User: A glutamate sits among the hydrophobic side chains of a helical face on this target, a DUF3232 domain-containing protein from Thermoanaerobacteraceae. How does this nanobody meet it?

Target: MIREKFNSLVEKIKSSGSSFVTDDMLAIEEYIKACGNYVKAVIDMEAAMIAARDRMEPREYREYIAQLDKNRKVVHDSLIASTKLINRLCETYGEPIIYTGGDNRIEIAEFAKKVIDEIFMTRTL

Starting nanobody: QVQLVESGGGLVQAGGSLRLSCAASGISLSFKALAWYRQDPGKQRALVARITIRRDTKYDDSVKGRFTISRDNAKNTVHLQMNSLKPEDTAVYYCNALDILRFLDYWGQGTQVTVSS

Computed backbone of the complex, before any changes:
């Protein structure tokens, strides 16, 4: 389970004696936040798309959607960067890689949802 | 091949019930807003019920309290439970999935619902 992987990594970091413990713990927190930000961005896009699709002409709607996608891409790139850092952290501490999927928006969105659901023991989607 | 396939339509007498089902293949419904639309001859499709990614629902006023939309992401399905059916509910019903990540709509082929008096 993803939570068990995080717990194991946290234990390794805290027991390491490394001068980087604070930075490494922050990297885990930032990764979890990045997952949450991506899920929130998708939910915000849904609300915006639903509100717009019934009120806009087709050309105007397409332009609006392109603008929403620019914001999603920013959050997506941030999550990819965080994912690479957390996986590198796993390697540094000899722990299993957290994310093994591709960089496409579908796979990373599904995994971000899984992280949020397991960490907060809730069903976000 | 991405497909939405509706089932559960047919002929039913007034006051009866039907359960429409829509099964998706070739895509996951997890990050899609799902809906049922109806189409009357000579008209554009009209929203009947919608369910969001977070399962917030919206209903056309004419069906509130009688119809219930639900989703099962694990089974990759969306449903419309239609109770207390009236002759004016007669229409072709379409399953719709709005893909939030691809910015695409998917539509089923439609299923006929006919309510006799």
């Amino acid at each position: 389970m993803i939570r068990e992987k995080f717990n194991s990594l946290v234990e390794k970091i805290k027991s390491s004696g490394s001068s980087f413990v604070t930075d490494d713990m922050l990297a885990i927190e930032e990764y979890i936040k990045a997952c949450g930000n991506y899920v929130k961005a998708v939910i915000d896009m849904e609300a915006a798309m639903i509100a717009a699709r019934d009120r806009m002409e087709p050309r105007e709607y397409r332009e609006y959607i392109a603008q929403l996608d620019k914001n999603r891409k920013v959050v997506h790139d941030s999550l990819i960067a965080s994912t690479k850092l957390i996986n590198r952290l796993c390697e540094t501490y000899g722990e299993p890689i957290i994310y093994t999927g591709g960089d496409n928006r579908i796979e990373i969105a599904e995994f971000a949802k899984k992280v949020i659901d397991e960490i907060f023991m809730t069903r976000t989607l | 091949q991405v497909q939405l396939v509706e089932s559960g339509g047919g002929l039913v007498q007034a006051g009866g019930s039907l359960r429409l089902s829509c099964a998706a293949s070739g895509i996951s419904l997890s990050f899609k807003a799902l809906a049922w639309y109806r189409q009357d001859p000579g008209k554009q499709r009209a929203l009947v019920a919608r369910i969001t990614i977070r399962r917030d629902t919206k209903y056309d006023d004419s069906v509130k309290g009688r119809f219930t939309i639900s989703r099962d992401n694990a089974k990759n399905t969306v449903h419309l439970q239609m109770n207390s059916l009236k002759p004016e509910d007669t229409a072709v019903y379409y399953c719709n999935a709005l893909d939030i990540l691809r910015f695409l709509d998917y539509w089923g082929q439609g299923t006929q619902v006919t309510v006799s008096s």

Reply: Every structure and outcome here is computed rather than measured, so any may be mistaken. Numbering runs sequentially along each chain, without an antibody scheme.

The glutamate is target Glu46, surrounded by binder Ala33, Thr52, Ile53 and Ile100. Binder Phe31 in CDR1 lies against target Val42, Ala109, Glu110 and Lys113, while CDR3 covers target Met45 and Met49. Each round mutates the template, meaning the best design so far.

User: What does Leu101 to Thr in CDR3 do?

Reply: It is predicted to impair binding severely. Leucine rests against target Val42 and Ile106, with a backbone hydrogen bond to target Arg105. The threonine variant cannot be placed reliably, suggesting that this particular template depends on the larger hydrophobic side chain.

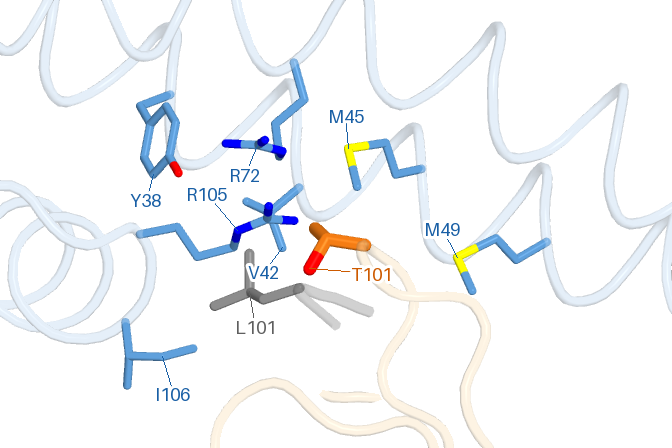
Leu101 to Thr, overlaid on the earlier pose, with the old side chain gray, the new one orange and target residues including Val42, Arg105 and Ile106 blue. These views use one predicted model apiece and draw its polar contacts as dashes; the discussion ignores those that don't recur across predictions.

User: And Ser28 to His, Arg55 to Lys and Asn96 to Lys, one in each CDR?

Reply: Together they bring a large predicted loss. Ser28 only grazes target Glu110, Asn96 grazes target Arg53, and Arg55 has no consistent partner. Such light contacts do not explain why the variant has no dependable pose.

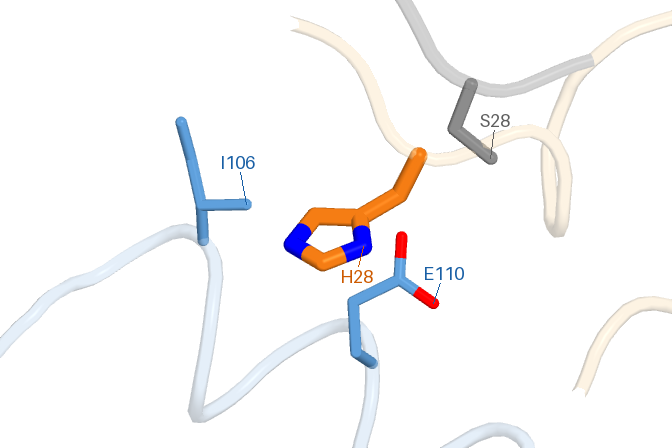
Ser28 to His, beside target Ile106 and Glu110.

User: What about Asp105 to Arg in CDR3?

Reply: That is expected to be a far weaker binder. The aspartate forms a salt bridge with target Arg53. The variant's placement is uncertain, but reversing the charge probably turns attraction into repulsion.

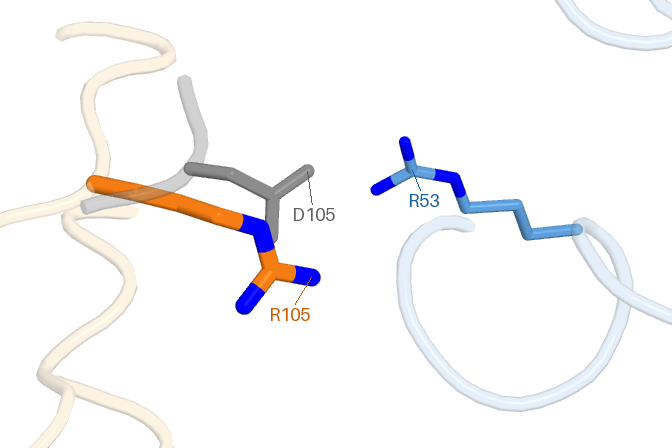
Asp105 to Arg, with target Arg53.

User: Suppose Asp105 goes to Glu, along with Ser28 to Gly and Ile100 to Gly?

Reply: The modelled interface deteriorates sharply, leaving no trustworthy pose. Ile100 in CDR3 nestles among target Val42, Met45, Glu46 and Met49, so glycine would plausibly leave a cavity and loosen the loop. Glutamate keeps the charge facing target Arg53 but lengthens its reach. The individual effects cannot be separated.

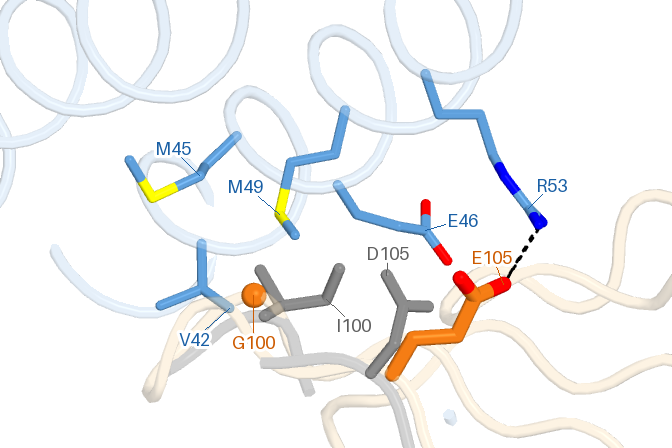
Ile100 to Gly and Asp105 to Glu, with target Val42, Met45, Glu46, Met49 and Arg53.

User: How does Ile53 to Tyr in CDR2 fare?

Reply: The predicted loss is large, so the starting design remains the template. Ile53 presses against target Glu46 and hydrogen-bonds to it through the backbone. No clear binding mode emerges with tyrosine, whose ring may be too bulky for that close approach.

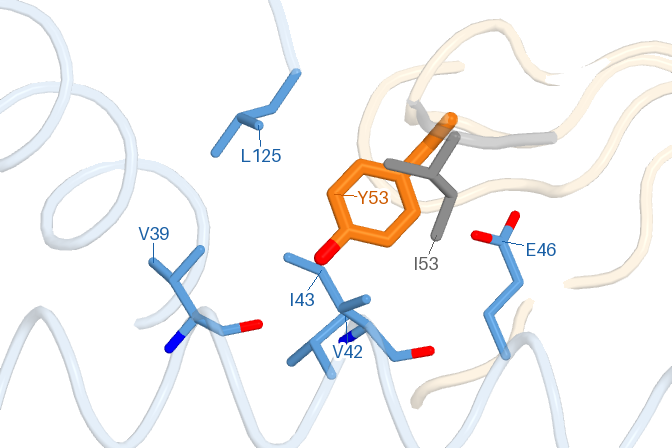
Ile53 to Tyr, near target Val42, Ile43 and Glu46.

User: What comes of Phe103 to Arg in CDR3?

Reply: This mutation is predicted to improve binding and enters the template. Phenylalanine contacts target Met45, Met49, Ile65 and Asp69; arginine keeps Met49 and Ile65. Elsewhere, binder Phe31 gains target Tyr38 and Val39, while binder Leu101 loses its backbone hydrogen bond. Arginine's hydrocarbon stem and positive tip may suit a hydrophobic patch bordered by an aspartate, although no salt bridge appears here in this round.

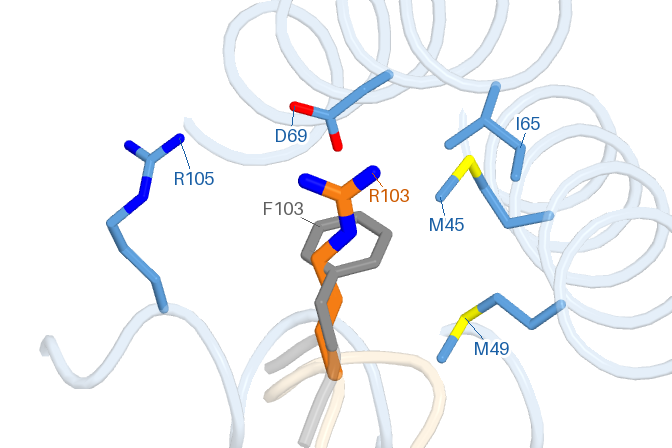
Phe103 to Arg, with target Met45, Met49, Ile65 and Asp69.

User: And Arg54 to Gln in CDR2?

Reply: The modelled interface improves, and glutamine is kept. Arginine touches target Ile43 and Leu125, glutamine only Ile43. Hydrogen bonds appear from binder Ser28 to target Glu110 and from binder Asn96 to target Arg53. Binder Leu101 trades target Ile106 for Arg72, and binder Phe31 loses target Val39. The benefit may come from a smaller, neutral residue letting the other loops settle.

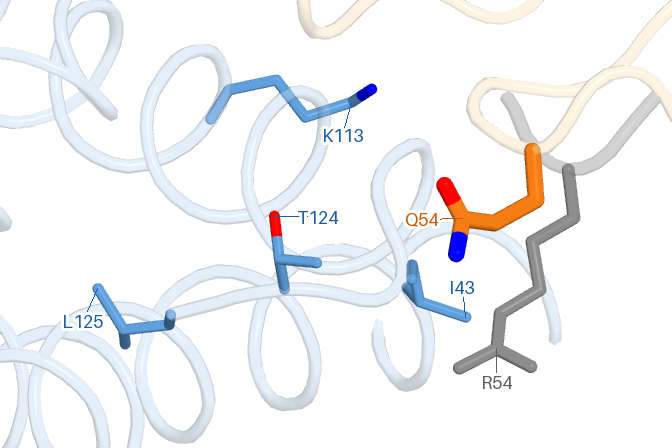
Arg54 to Gln, near target Ile43, Lys113 and Leu125.

User: What happens with Ser28 to Thr, Asp56 to Ile and Leu101 to Thr?

Reply: They give a predicted gain, and all three carry forward. Thr28 retains the hydrogen bond to target Glu110, and position 56 in CDR2 has no regular partner before or after. Thr101 keeps target Arg72 but releases Val42. Binder Ser30 now bonds to target Glu110 and binder Phe31 regains target Val39, while binder Asn96 loses its hydrogen bond.

No single mutation can take the credit. Still, Leu101 to Thr is a large predicted loss in the starting design, so its effect evidently depends on the surrounding sequence.

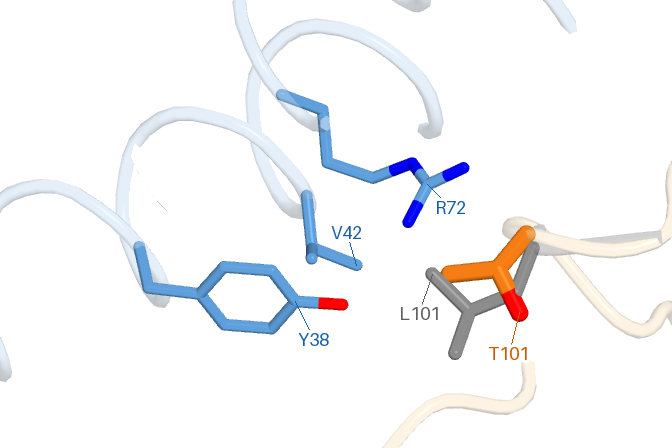
Leu101 to Thr, with target Tyr38, Val42 and Arg72.

User: How about Asp99 to Leu with Arg103 to Tyr, both in CDR3?

Reply: The pair is predicted to impair binding greatly. In the template, Asp99 just brushes target Met49, while Arg103 lies along target Met45 and Met49 and now forms a salt bridge with Asp69. Tyrosine cannot supply that charge, which may matter, but the variant's pose is unresolved and the leucine could also disturb the loop.

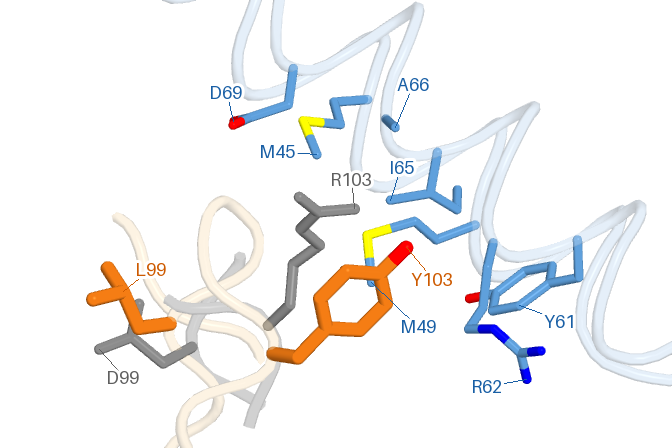
Arg103 to Tyr and Asp99 to Leu, near target Met45, Met49, Ile65 and Asp69.

User: What of Phe31 to Asp, Thr52 to Ser and Ile53 to Leu?

Reply: This variant is expected to be a much weaker binder, with no settled placement. Phe31 fills a pocket lined by target Tyr38, Val39, Val42, Ala109, Glu110 and Lys113. Aspartate would put a small, charged group there, a likely cost. The other two mutations reshape the residues against target Glu46 and may share the blame.

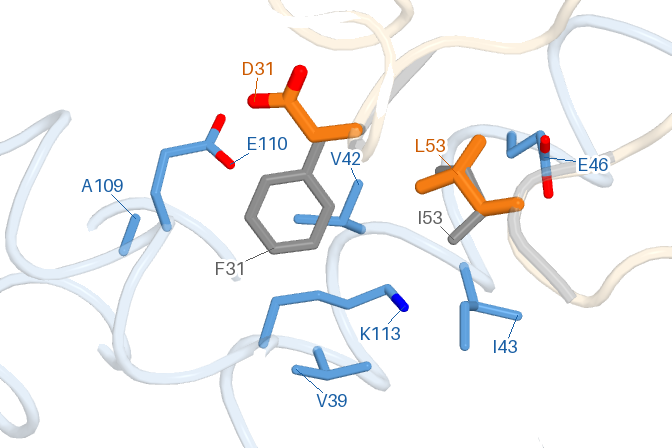
Phe31 to Asp and Ile53 to Leu, overlaid on the earlier pose, with target Val42, Glu46, Glu110 and Lys113.

User: And Arg50 to Leu, Ile100 to Val and Arg102 to Ser?

Reply: The modelled interface deteriorates, so the template stands. Binder Arg50 in CDR2 contacts target Ile50 and pairs with target Asp54; leucine keeps only the nonpolar contact. Val100 retains isoleucine's partners, Ser102 gives up a faint touch on target Ile106, and binder Arg103 loses target Met45. The missing salt bridge is a plausible cause, though it is not isolated.

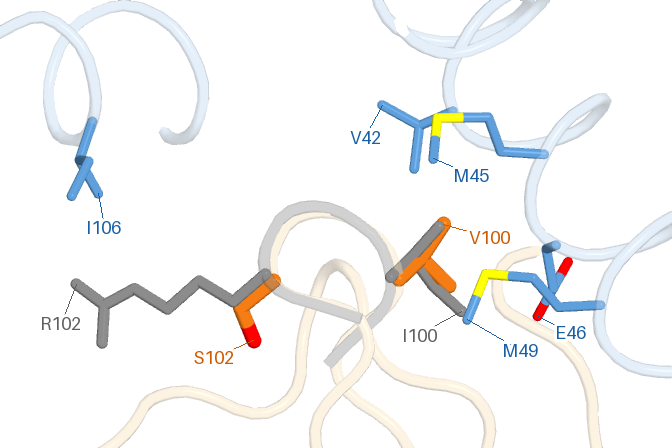
Ile100 to Val and Arg102 to Ser, with target Val42, Met45, Met49 and Ile106.

User: What does Asp105 to Phe do alone?

Reply: It produces a large predicted loss. The salt bridge to target Arg53 disappears, and phenylalanine finds no lasting partner. Binder Arg50 and Lys58 also lose their bridges to target Asp54, binder Leu98 leaves target Arg53, and binder Arg55 approaches the like-charged target Lys113. The aspartate seems to support a wider network of charge pairs.

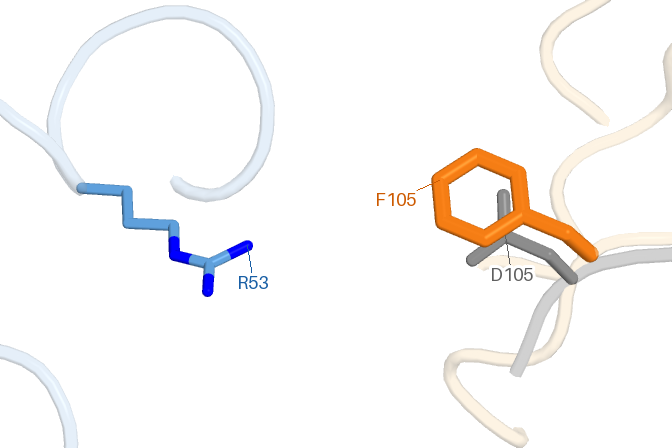
Asp105 to Phe, with target Arg53.

User: And Asp105 to Asn, combined with Ser30 to Ala and Arg102 to Tyr?

Reply: These are predicted to impair binding badly, and the nanobody's position becomes uncertain. Asparagine resembles aspartate in shape but lacks the charge for target Arg53. Alanine removes the hydroxyl available to target Glu110, and tyrosine replaces an arginine that only skims target Ile106. Either lost polar interaction could contribute.

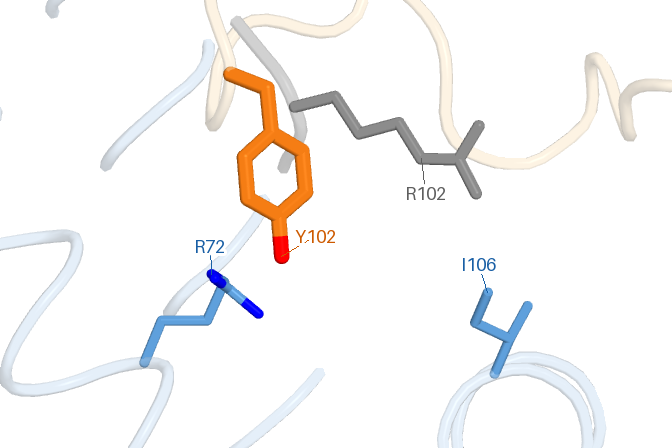
Arg102 to Tyr, overlaid on the earlier pose, near target Arg72 and Ile106.

User: What follows from Phe31 to Tyr and Lys32 to Val in CDR1?

Reply: The result is expected to be a stronger binder and becomes the template. Tyrosine keeps the contacts with target Tyr38, Val42, Ala109 and Lys113, drops Val39 and Glu110, and adds hydrogen bonds to the target backbone at Ala109 and Lys113. Val32 gives up lysine's marginal contact with target Glu46.

Binder framework residue Tyr37 now bonds to target Arg53, which binder Leu98 leaves, and binder Ile53 gains target Val42 and Ile43. A ring that both fills the pocket and offers a hydroxyl is an appealing explanation, but the valine may contribute too.

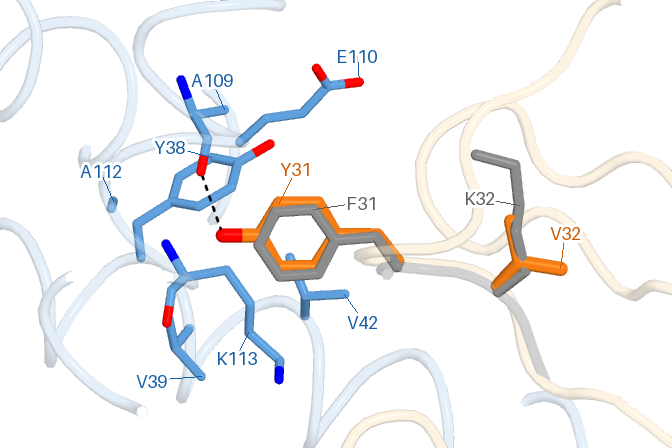
Phe31 to Tyr and Lys32 to Val, with target Tyr38, Val42, Ala109 and Lys113.

User: How do Ile53 to Thr and Asn96 to Ser compare?

Reply: They amount to a predicted loss. Threonine holds on to target Glu46 and adds a hydrogen bond there, but loses isoleucine's contacts with target Val42 and Ile43 and its backbone bond to Lys113. Serine lacks the bond that Asn96 makes to target Arg53 in this template. Binder Ala33, Tyr37 and Arg50 also lose target Glu46, Arg53 and Asp54, respectively. The added hydrogen bond apparently cannot repay all that.

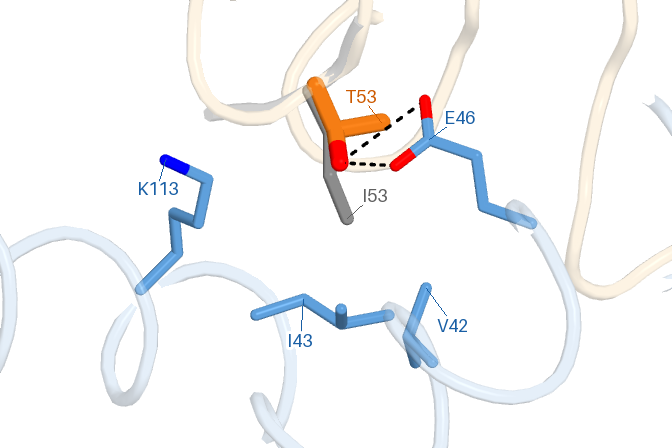
Ile53 to Thr, with target Val42, Ile43, Glu46 and Lys113.

User: What about Thr28 to His, Thr52 to Arg and Leu98 to Val?

Reply: The modelled interface deteriorates drastically, with no credible pose. In the template, these residues meet target Glu110, Glu46 and Met49, respectively. Arginine might seem a natural partner for glutamate, but it may not fit the space threonine occupies. The other mutations could equally cost a hydrogen bond or hydrophobic contact.

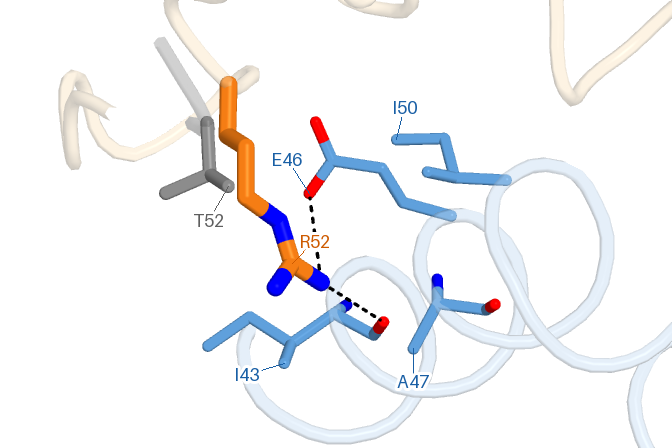
Thr52 to Arg, near target Ile43, Glu46, Ala47 and Ile50.

User: And Tyr31 to Val, Ile56 to Ser and Asn96 to Tyr?

Reply: A large loss is predicted, and the binding mode is unclear. Valine has neither tyrosine's reach nor its hydroxyl for the backbone of target Ala109 and Lys113. A ring at 96 may crowd asparagine's partner, target Arg53. Ile56 only brushes target Leu125, making it a less obvious suspect.

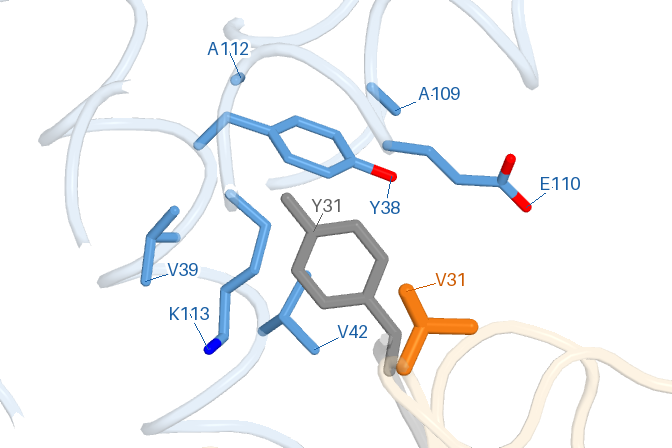
Tyr31 to Val, overlaid on the earlier pose, with target Tyr38, Val42, Ala109 and Lys113.

User: What does Thr52 to Ile do by itself?

Reply: It is predicted to impair binding heavily. Isoleucine keeps threonine's contact with target Glu46 and adds Ile43, but the nanobody shifts. Binder Ile53 gains packing against target Val39 and Lys113, and binder Arg55 pairs with target Asp117. Meanwhile, binder Thr28 loses its bond to target Glu110, and binder Tyr31 parts from target Tyr38 and Val42. The extra bulk seems to pry CDR1 from its seat.

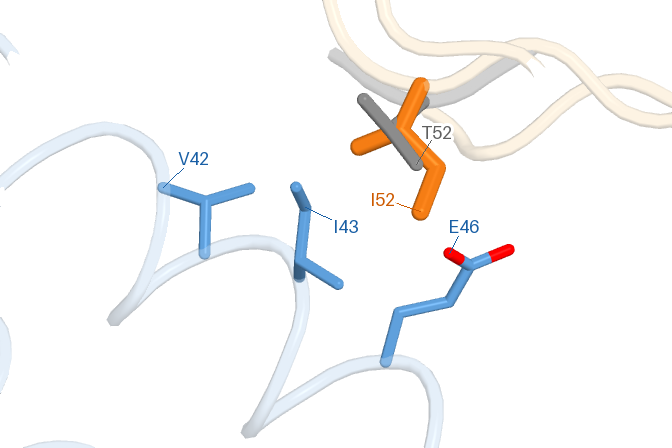
Thr52 to Ile, with the old binder overlaid on the new pose, near target Val42, Ile43 and Glu46.

User: Which design comes out best overall?

Reply: It is the template carrying Ser28 to Thr, Phe31 to Tyr, Lys32 to Val, Arg54 to Gln, Asp56 to Ile, Leu101 to Thr and Phe103 to Arg. It is expected to be a far stronger binder than the starting design, and its interface is modelled with confidence.

Final sequence: QVQLVESGGGLVQAGGSLRLSCAASGITLSYVALAWYRQDPGKQRALVARITIQRITKYDDSVKGRFTISRDNAKNTVHLQMNSLKPEDTAVYYCNALDITRRLDYWGQGTQVTVSS

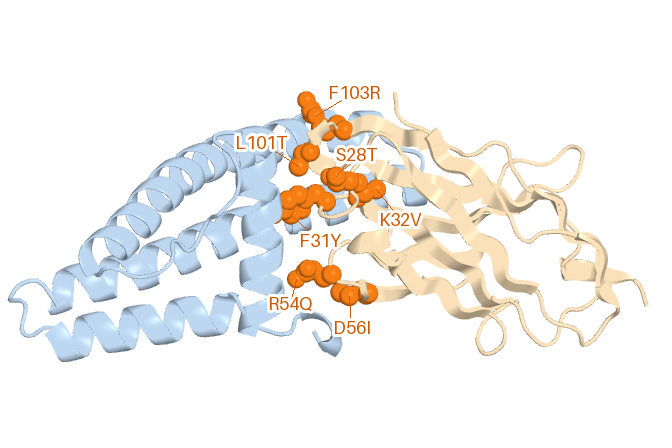
The whole final complex, with the target pale blue, the binder pale orange and side chains that differ from the start as orange spheres.

User: So what does this target want from a binder?

Reply: The predictions favor a close fit around target Glu46: a small threonine at binder position 52, isoleucine at 53 with its backbone hydrogen bond, and hydrophobic Leu98 and Ile100 against target Met49. At binder position 31 they favor an aromatic ring, with tyrosine also bonding to the target backbone. Nearby, neutral polar Thr28 and Gln54 on the binder reach target Glu110 and Lys113.

Around that core, they favor complementary charges: binder Asp105 against target Arg53, backed by binder Tyr37 and Asn96; binder Arg50 and Lys58 against target Asp54; and binder Arg103 against target Asp69.

They argue against extra bulk at binder positions 52 and 53 and against removing the negative charge at 105. Shrinking 31, 53 or 100, or removing the positive charge at 50 or 103, also looks unfavorable, though only from combined mutations. Threonine at 101 should be judged with the rest of the sequence, since its predicted effect depends on that setting.